Target, bacterial ATP synthase subunit delta: MAATGRRYAQAAFELAKEHNSLDIWEESLTTASEVLSDPDVLAFLDAPQVTDNAKLDGIATLLPSIDVLVRNTVSLMTVNHDVTKFVDMYRLFGEMADEYRGIARAEVTTAVPLDDAQRDKLALGLASMVGRSEVKITENINPEIIGGVEAKIGDHLIDGSTRTQLNLMRDSLAERPVD

Starting minibinder: SLREEIREKLKKYGYEEVLKMAFREFKEALGEALKNPTKETMKKADKEKRFFDNLPEVEEEMKRE

Modelled complex:
Amino acid sequence: MAATGRRYAQAAFELAKEHNSLDIWEESLTTASEVLSDPDVLAFLDAPQVTDNAKLDGIATLLPSIDVLVRNTVSLMTVNHDVTKFVDMYRLFGEMADEYRGIARAEVTTAVPLDDAQRDKLALGLASMVGRSEVKITENINPEIIGGVEAKIGDHLIDGSTRTQLNLMRDSLAERPVD
Amino acid sequence: SLREEIREKLKKYGYEEVLKMAFREFKEALGEALKNPTKETMKKADKEKRFFDNLPEVEEEMKRE
């Protein structure tokens, strides 16, 4: 249940902040997320017929290099039958960490896909425009959009009708060569 | 019985105060279980999580009474 994953994420995030260990937590949670994305691993850890000792041994084998507090978090969730909620915890922890660091998340809709350079340039422009240290872009393609580019950050909609935004977005797209 | 425990605290302190207490108790229990993962510390963390998880539903039930 999403509420259960949020409870773990909120508490873990506060603990990580109190101990100045956000970077370690994020790195370890990412590694754990990759391992737990395997449906066979997740099914093993969630199975009622597998003993807690077998599950804990499996976790130690699968995640030997991550931070011990993060590994203990996976172990705790497993013993308490909440391991299927780990993906929600990971996502919500990342959102909390991004917000804490001043990283905004933007949904960007374009008529054509952006290459990496265009995406990076647009992210920098959006960050400057909203006064944030960084913007992470999620890209959507809609060939029928008017104005060529649309961006949404939080509650703010930034579309092609704003001259400054349009110039920024057009410059990102105009890097394609013409003769 | 967990739900009755929640009801008693909601009657005594109100939703906002119980919500703050529930988060504080869960965070402290989680921290202890992560530092010292025994059956006892893990059970405590689970109990505090269940209290925290059920709190909104019990509040809604009491509003409908």
């Amino acid at each position: 249940m999403a509420a259960t994953g949020r409870r773990y994420a909120q508490a873990a995030f506060e603990l990580a902040k109190e101990h100045n260990s956000l970077d370690i937590w994020e790195e370890s949670l990412t590694t754990a997320s990759e391992v737990l994305s395997d449906p066979d691993v997740l099914a093993f850890l969630d199975a009622p017929q597998v003993t807690d000792n077998a599950k804990l041994d499996g976790i130690a084998t699968l995640l030997p290099s991550i931070d011990v507090l993060v590994r203990n978090t996976v172990s705790l969730m497993t013993v308490n039958h909440d391991v299927t909620k780990f993906v929600d915890m990971y996502r919500l922890f990342g959102e909390m960490a991004d917000e804490y660091r001043g990283i905004a998340r933007a949904e960007v809709t374009t008529a054509v896909p952006l290459d990496d350079a265009q995406r990076d340039k647009l992210a920098l422009g959006l960050a400057s425009m909203v006064g944030r240290s960084e913007v992470k872009i999620t890209e959507n393609i809609n060939p029928e959009i008017i104005g060529g580019v649309e961006a949404k950050i939080g509650d703010h909609l930034i579309d092609g009708s704003t001259r400054t935004q349009l110039n920024l977005m057009r410059d990102s797209l105009a890097e394609r060569p013409v003769d | 019985s967990l739900r009755e425990e929640i009801r008693e605290k909601l009657k005594k302190y109100g939703y906002e105060e119980v919500l703050k207490m529930a988060f504080r108790e869960f965070k402290e229990a989680l921290g202890e279980a992560l530092k010292n993962p025994t059956k006892e510390t893990m059970k405590k963390a689970d109990k505090e999580k269940r209290f925290f998880d059920n709190l909104p539903e019990v509040e809604e039930e009491m509003k409908r009474e």

Every structure and every effect on binding described here is computed rather than measured.

## Step 1: L34A, D46H, D53I

Binder L34, on helix 2, lies against target W25, N72 and T73. On helix 3, D46 touches target N80 near the like-charged D82, while D53 hydrogen-bonds to target T4 and forms a salt bridge with R7. The predicted affinity of the L34A/D46H/D53I variant comes out far behind that of the starting design, which remains the template (the best design so far). The variant has no reliable placement, so no single substitution can be blamed.

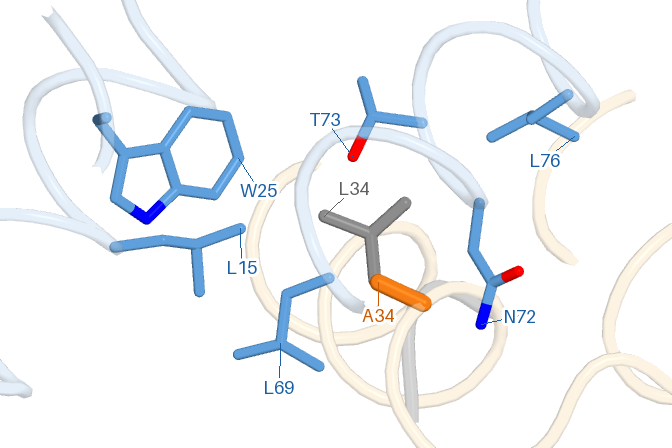
L34A near target W25, N72 and T73, with the old side chain gray, the new one orange and target residues blue. These views use one predicted model apiece and draw its polar contacts as dashes; the discussion ignores those that don't recur across predictions.

## Step 2: G31L, K35A, A45S

Binder G31 and K35, on helix 2, graze target L15 and L69 respectively, and A45 on helix 3 rests on target L76. The variant's predicted affinity decreases sharply, and the template stays. Its position on the target is uncertain. Crowding at 31 or a hydroxyl beside a leucine could be responsible.

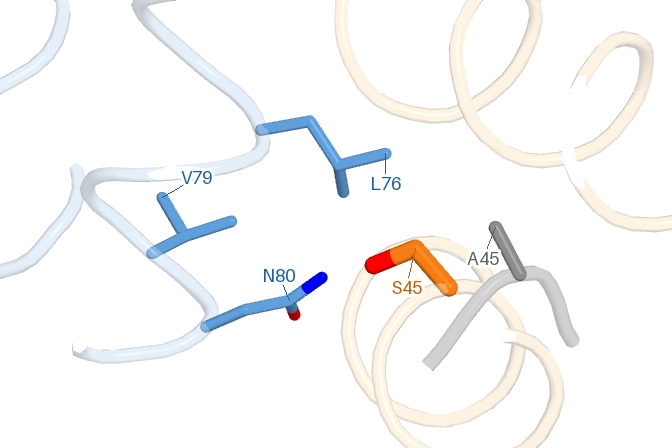
A45S near target L76, V79 and N80.

## Step 3: L34A, M42R

Binder L34 contacts target W25, N72 and T73, while M42 on helix 3 contacts target L76 and V79. The L34A/M42R variant is predicted to perform far better than the template and replaces it. A34 keeps the backbone hydrogen bond to target N72 and now touches L69, while R42 lies against target L56 and L76. Binder A33 gains target L76, and binder L30 trades target A11 for Y8. The helices may seat more comfortably, though the credit cannot be divided here.

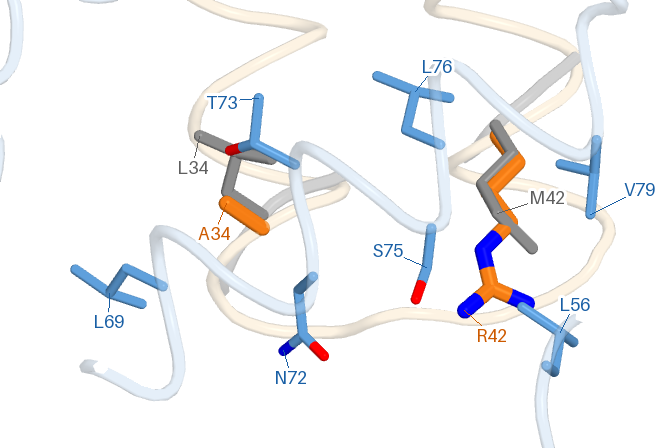
L34A and M42R with target L56, L69, N72 and L76.

## Step 4: R42W

Tryptophan replaces binder R42, which lies across target L56 and L76. Set against the template, the variant's modelled affinity comes out behind, so arginine stays. W42 keeps both contacts and adds target V79, which methionine also touched. Extra hydrophobic contact seems insufficient, and a flexible chain with a charged tip may suit the site better.

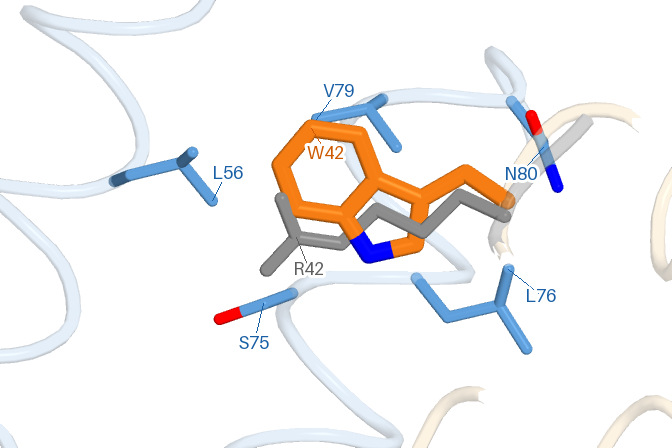
R42W with target L56, L76 and V79.

## Step 5: D53G

Glycine removes the side chain of binder D53, the partner of target T4 and R7. Computed affinity falls steeply, and D53 is kept. G53 only brushes R7, with both the hydrogen bond and the salt bridge gone. Their loss is the likely cause and may also have mattered in step 1, although glycine could additionally loosen helix 3.

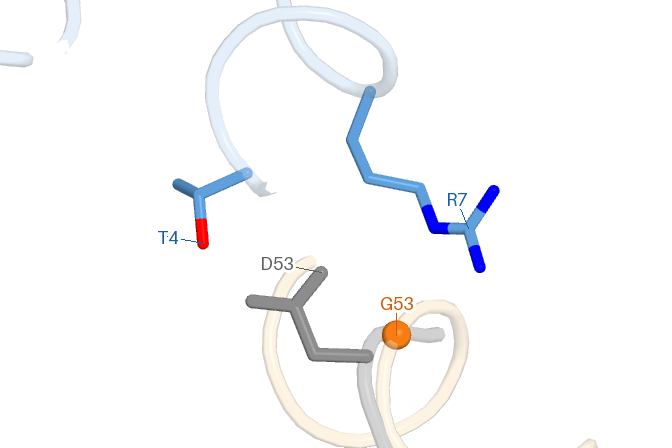
D53G with target T4 and R7.

## Step 6: K27W, R42L, F52D

Binder K27, on helix 2, runs along target A11, E14 and L15 and forms a salt bridge with E18. On helix 3, R42 contacts target L56 and L76, and F52 leans on target R7. The variant is predicted to perform far worse than the template and is dropped. No dependable binding mode emerges, so contacts cannot show which substitution matters most.

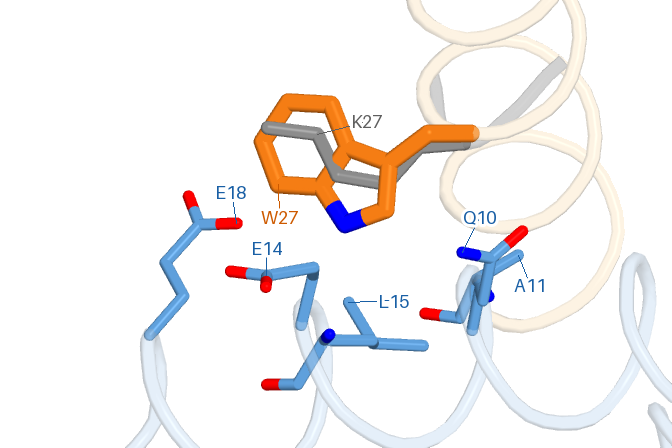
K27W near target A11, E14, L15 and E18.

## Step 7: K27M

Methionine keeps a long side chain at binder position 27 but removes the charge that pairs with target E18. The variant's predicted affinity trails the template's by a wide margin, so lysine stays. The binder adopts a different pose, with M27 against target N72 and L76. This suggests that the salt bridge helps fix the binder's orientation.

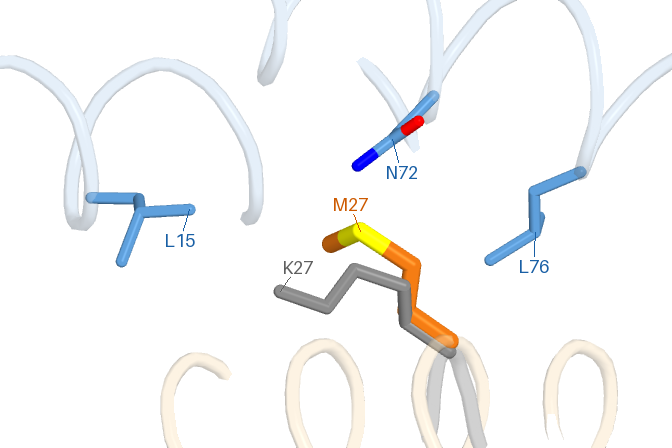
K27M with target L15, N72 and L76, with the old binder laid onto the new pose.

## Step 8: F23L

Leucine replaces binder F23, whose ring extends from helix 2 to target Q10, A11 and E14. Predicted affinity increases, and F23L enters the template. L23 touches Q10 and E14, while binder L30 loses target Y8. The contacts do not explain the gain, though a smaller hydrophobic group may fit more easily against the target helix.

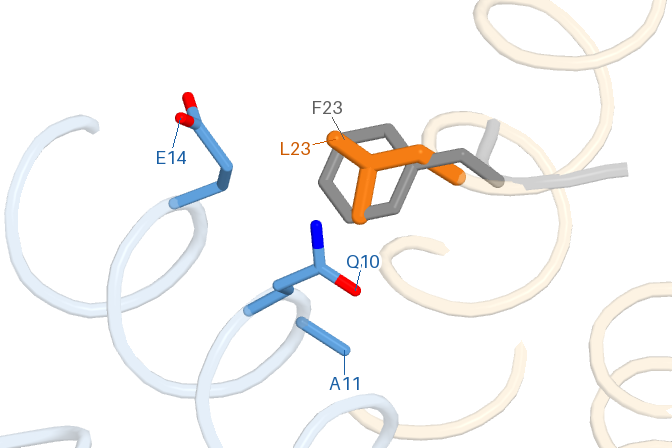
F23L with target Q10, A11 and E14.

## Step 9: A34L, P56E

Binder A34 touches target L69 and makes a backbone hydrogen bond to N72, while P56 on helix 3 just reaches target R7. The A34L/P56E variant is predicted to perform on par with the template, which is retained. L34 regains target W25, N72 and T73, E56 makes no lasting contact, and several other contacts shift. Position 34 appears to accept either size. That hints that M42R drove the gain in step 3, although no variant isolates it.

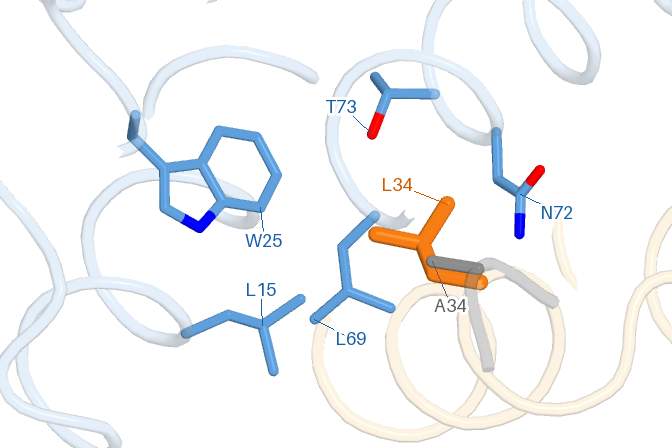
A34L with target W25, L69, N72 and T73.

## Step 10: F26M

Methionine replaces binder F26, a helix 2 residue seated against target R7, Y8 and A11. The variant's computed affinity comes out far behind the template's, so F26 stays. M26 holds Y8 and A11 but loses R7, and binder K27 loses target A11. A broad, rigid ring probably covers this patch better than a flexible chain can.

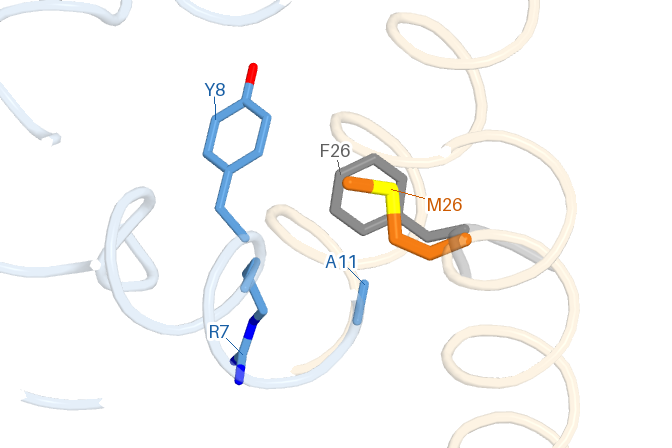
F26M with target R7, Y8 and A11.

## Step 11: K35R, P37S

In the template, binder K35 rests on target L69, and P37, in the loop after helix 2, rests on target N72. The K35R/P37S variant's predicted affinity decreases greatly, and neither substitution is kept. Both new residues retain those partners. Elsewhere, binder R42 loses target L56, while binder L23 and L30 gain contacts around target A11. These shifts offer no clear explanation, but losing proline might make the loop too mobile.

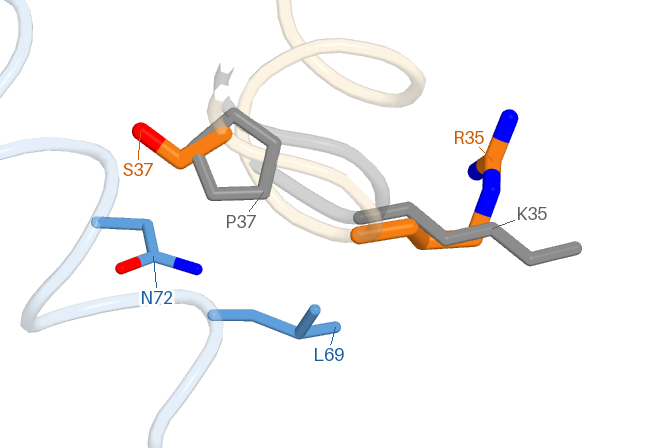
K35R and P37S with target L69 and N72.

## Step 12: L30Y, P37D

Binder L30, on helix 2, touches target T73 in the template, and P37 touches target N72. The L30Y/P37D variant is expected to perform far worse than the template and is set aside. It cannot be placed with any certainty. Tyrosine may be too bulky here, or the loop may need its proline, which step 11 also removed.

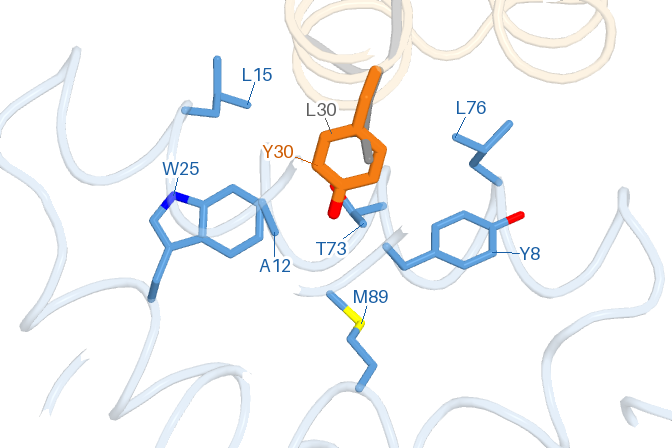
L30Y near target Y8, A12, T73 and L76, with the variant laid onto the earlier design's pose.

## Step 13: F52Y

Tyrosine adds a hydroxyl to binder F52, which lies against target R7. The variant's modelled affinity comes out about even with the template's, and F52 stays. Y52 keeps that contact and adds a backbone hydrogen bond to R7 and a hydrogen bond to target Q10. Such bonds may only repay the cost of displacing water.

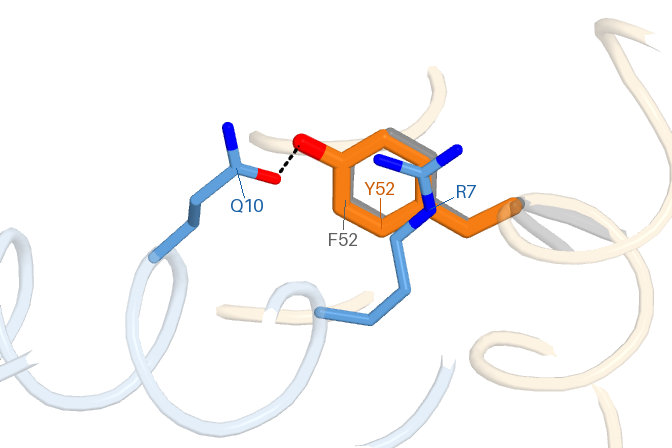
F52Y with target R7 and Q10.

## Step 14: L19E, D46H, K49L

Binder L19, on helix 2, has no stable target contact. On helix 3, D46 touches target N80, and K49 touches target Y8 and forms a salt bridge with D82. The L19E/D46H/K49L variant's predicted affinity increases, and all three substitutions join the template.

E19 skims target R7, H46 adds a hydrogen bond to N80, and L49 gives up the salt bridge to nestle against target T4, R7 and Y8. Binder L30 also gains target A11 and L76. Broader packing, the new hydrogen bond and removal of a negative charge near D82 could each contribute.

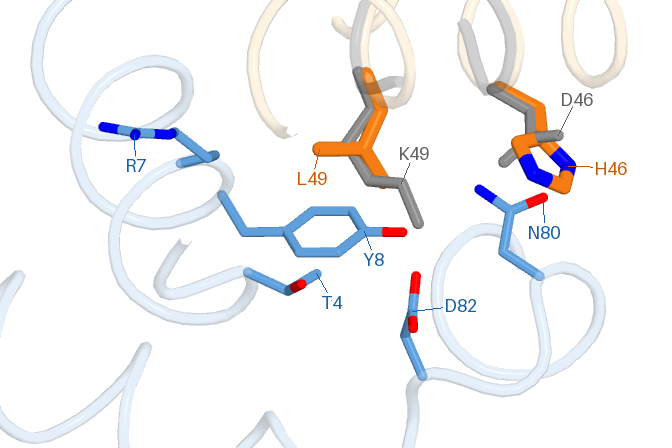
K49L and D46H with target T4, R7, Y8, N80 and D82.

## Step 15: L23D, A33G

On helix 2, binder L23 now contacts target Q10 and A11, and A33 contacts target L76. The L23D/A33G variant is predicted to perform far worse than the template, which stands. Its binding geometry is unresolved. Both substitutions remove nonpolar surface and may weaken the helix, and aspartate could also be repelled by target E14.

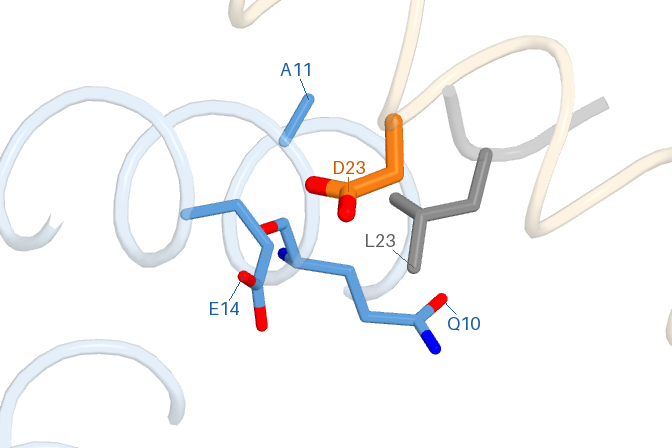
L23D near target Q10, A11 and E14, with the variant laid onto the earlier design's pose.

## Final design

The best design carries L19E, F23L, L34A, M42R, D46H and K49L. Its interface is modelled with confidence, and it is predicted to bind far better than the starting design.

Final sequence: SLREEIREKLKKYGYEEVEKMALREFKEALGEAAKNPTKETRKKAHKELRFFDNLPEVEEEMKRE

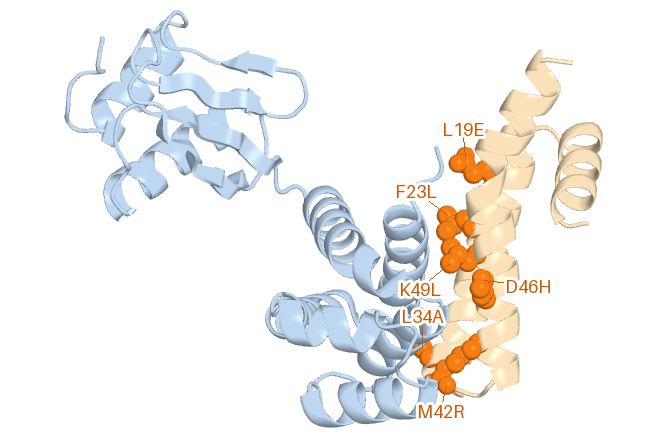
The final complex, with the target pale blue, the binder pale orange and side chains that differ from the start as orange spheres.

## What the target wants

Along the target helix running from T4 to E18, the predictions favor an aromatic ring at binder position 26, a positive side chain at 27 to meet target E18, and a carboxylate at 53 for target T4 and R7. Single substitutions at each carry a large predicted cost. Leucine is preferred to phenylalanine at 23, while 52 accepts phenylalanine or tyrosine.

Around target L56, N72 and L76, the predictions favor arginine over tryptophan at binder position 42, and appear to tolerate alanine or leucine at 34. Binder L30 and L49 supply nonpolar packing, the small A33 and A45 sit against target L76, P37 meets target N72, and H46 hydrogen-bonds to target N80. Support for these comes only from combined substitutions.

The predictions argue against removing the charges at binder positions 27 and 53 or the ring at 26. More tentatively, they disfavor extra bulk at 30 and 31, aspartate at 23 or 52, and loss of the loop proline. Added contacts alone do not ensure better predicted binding, as R42W and F52Y show.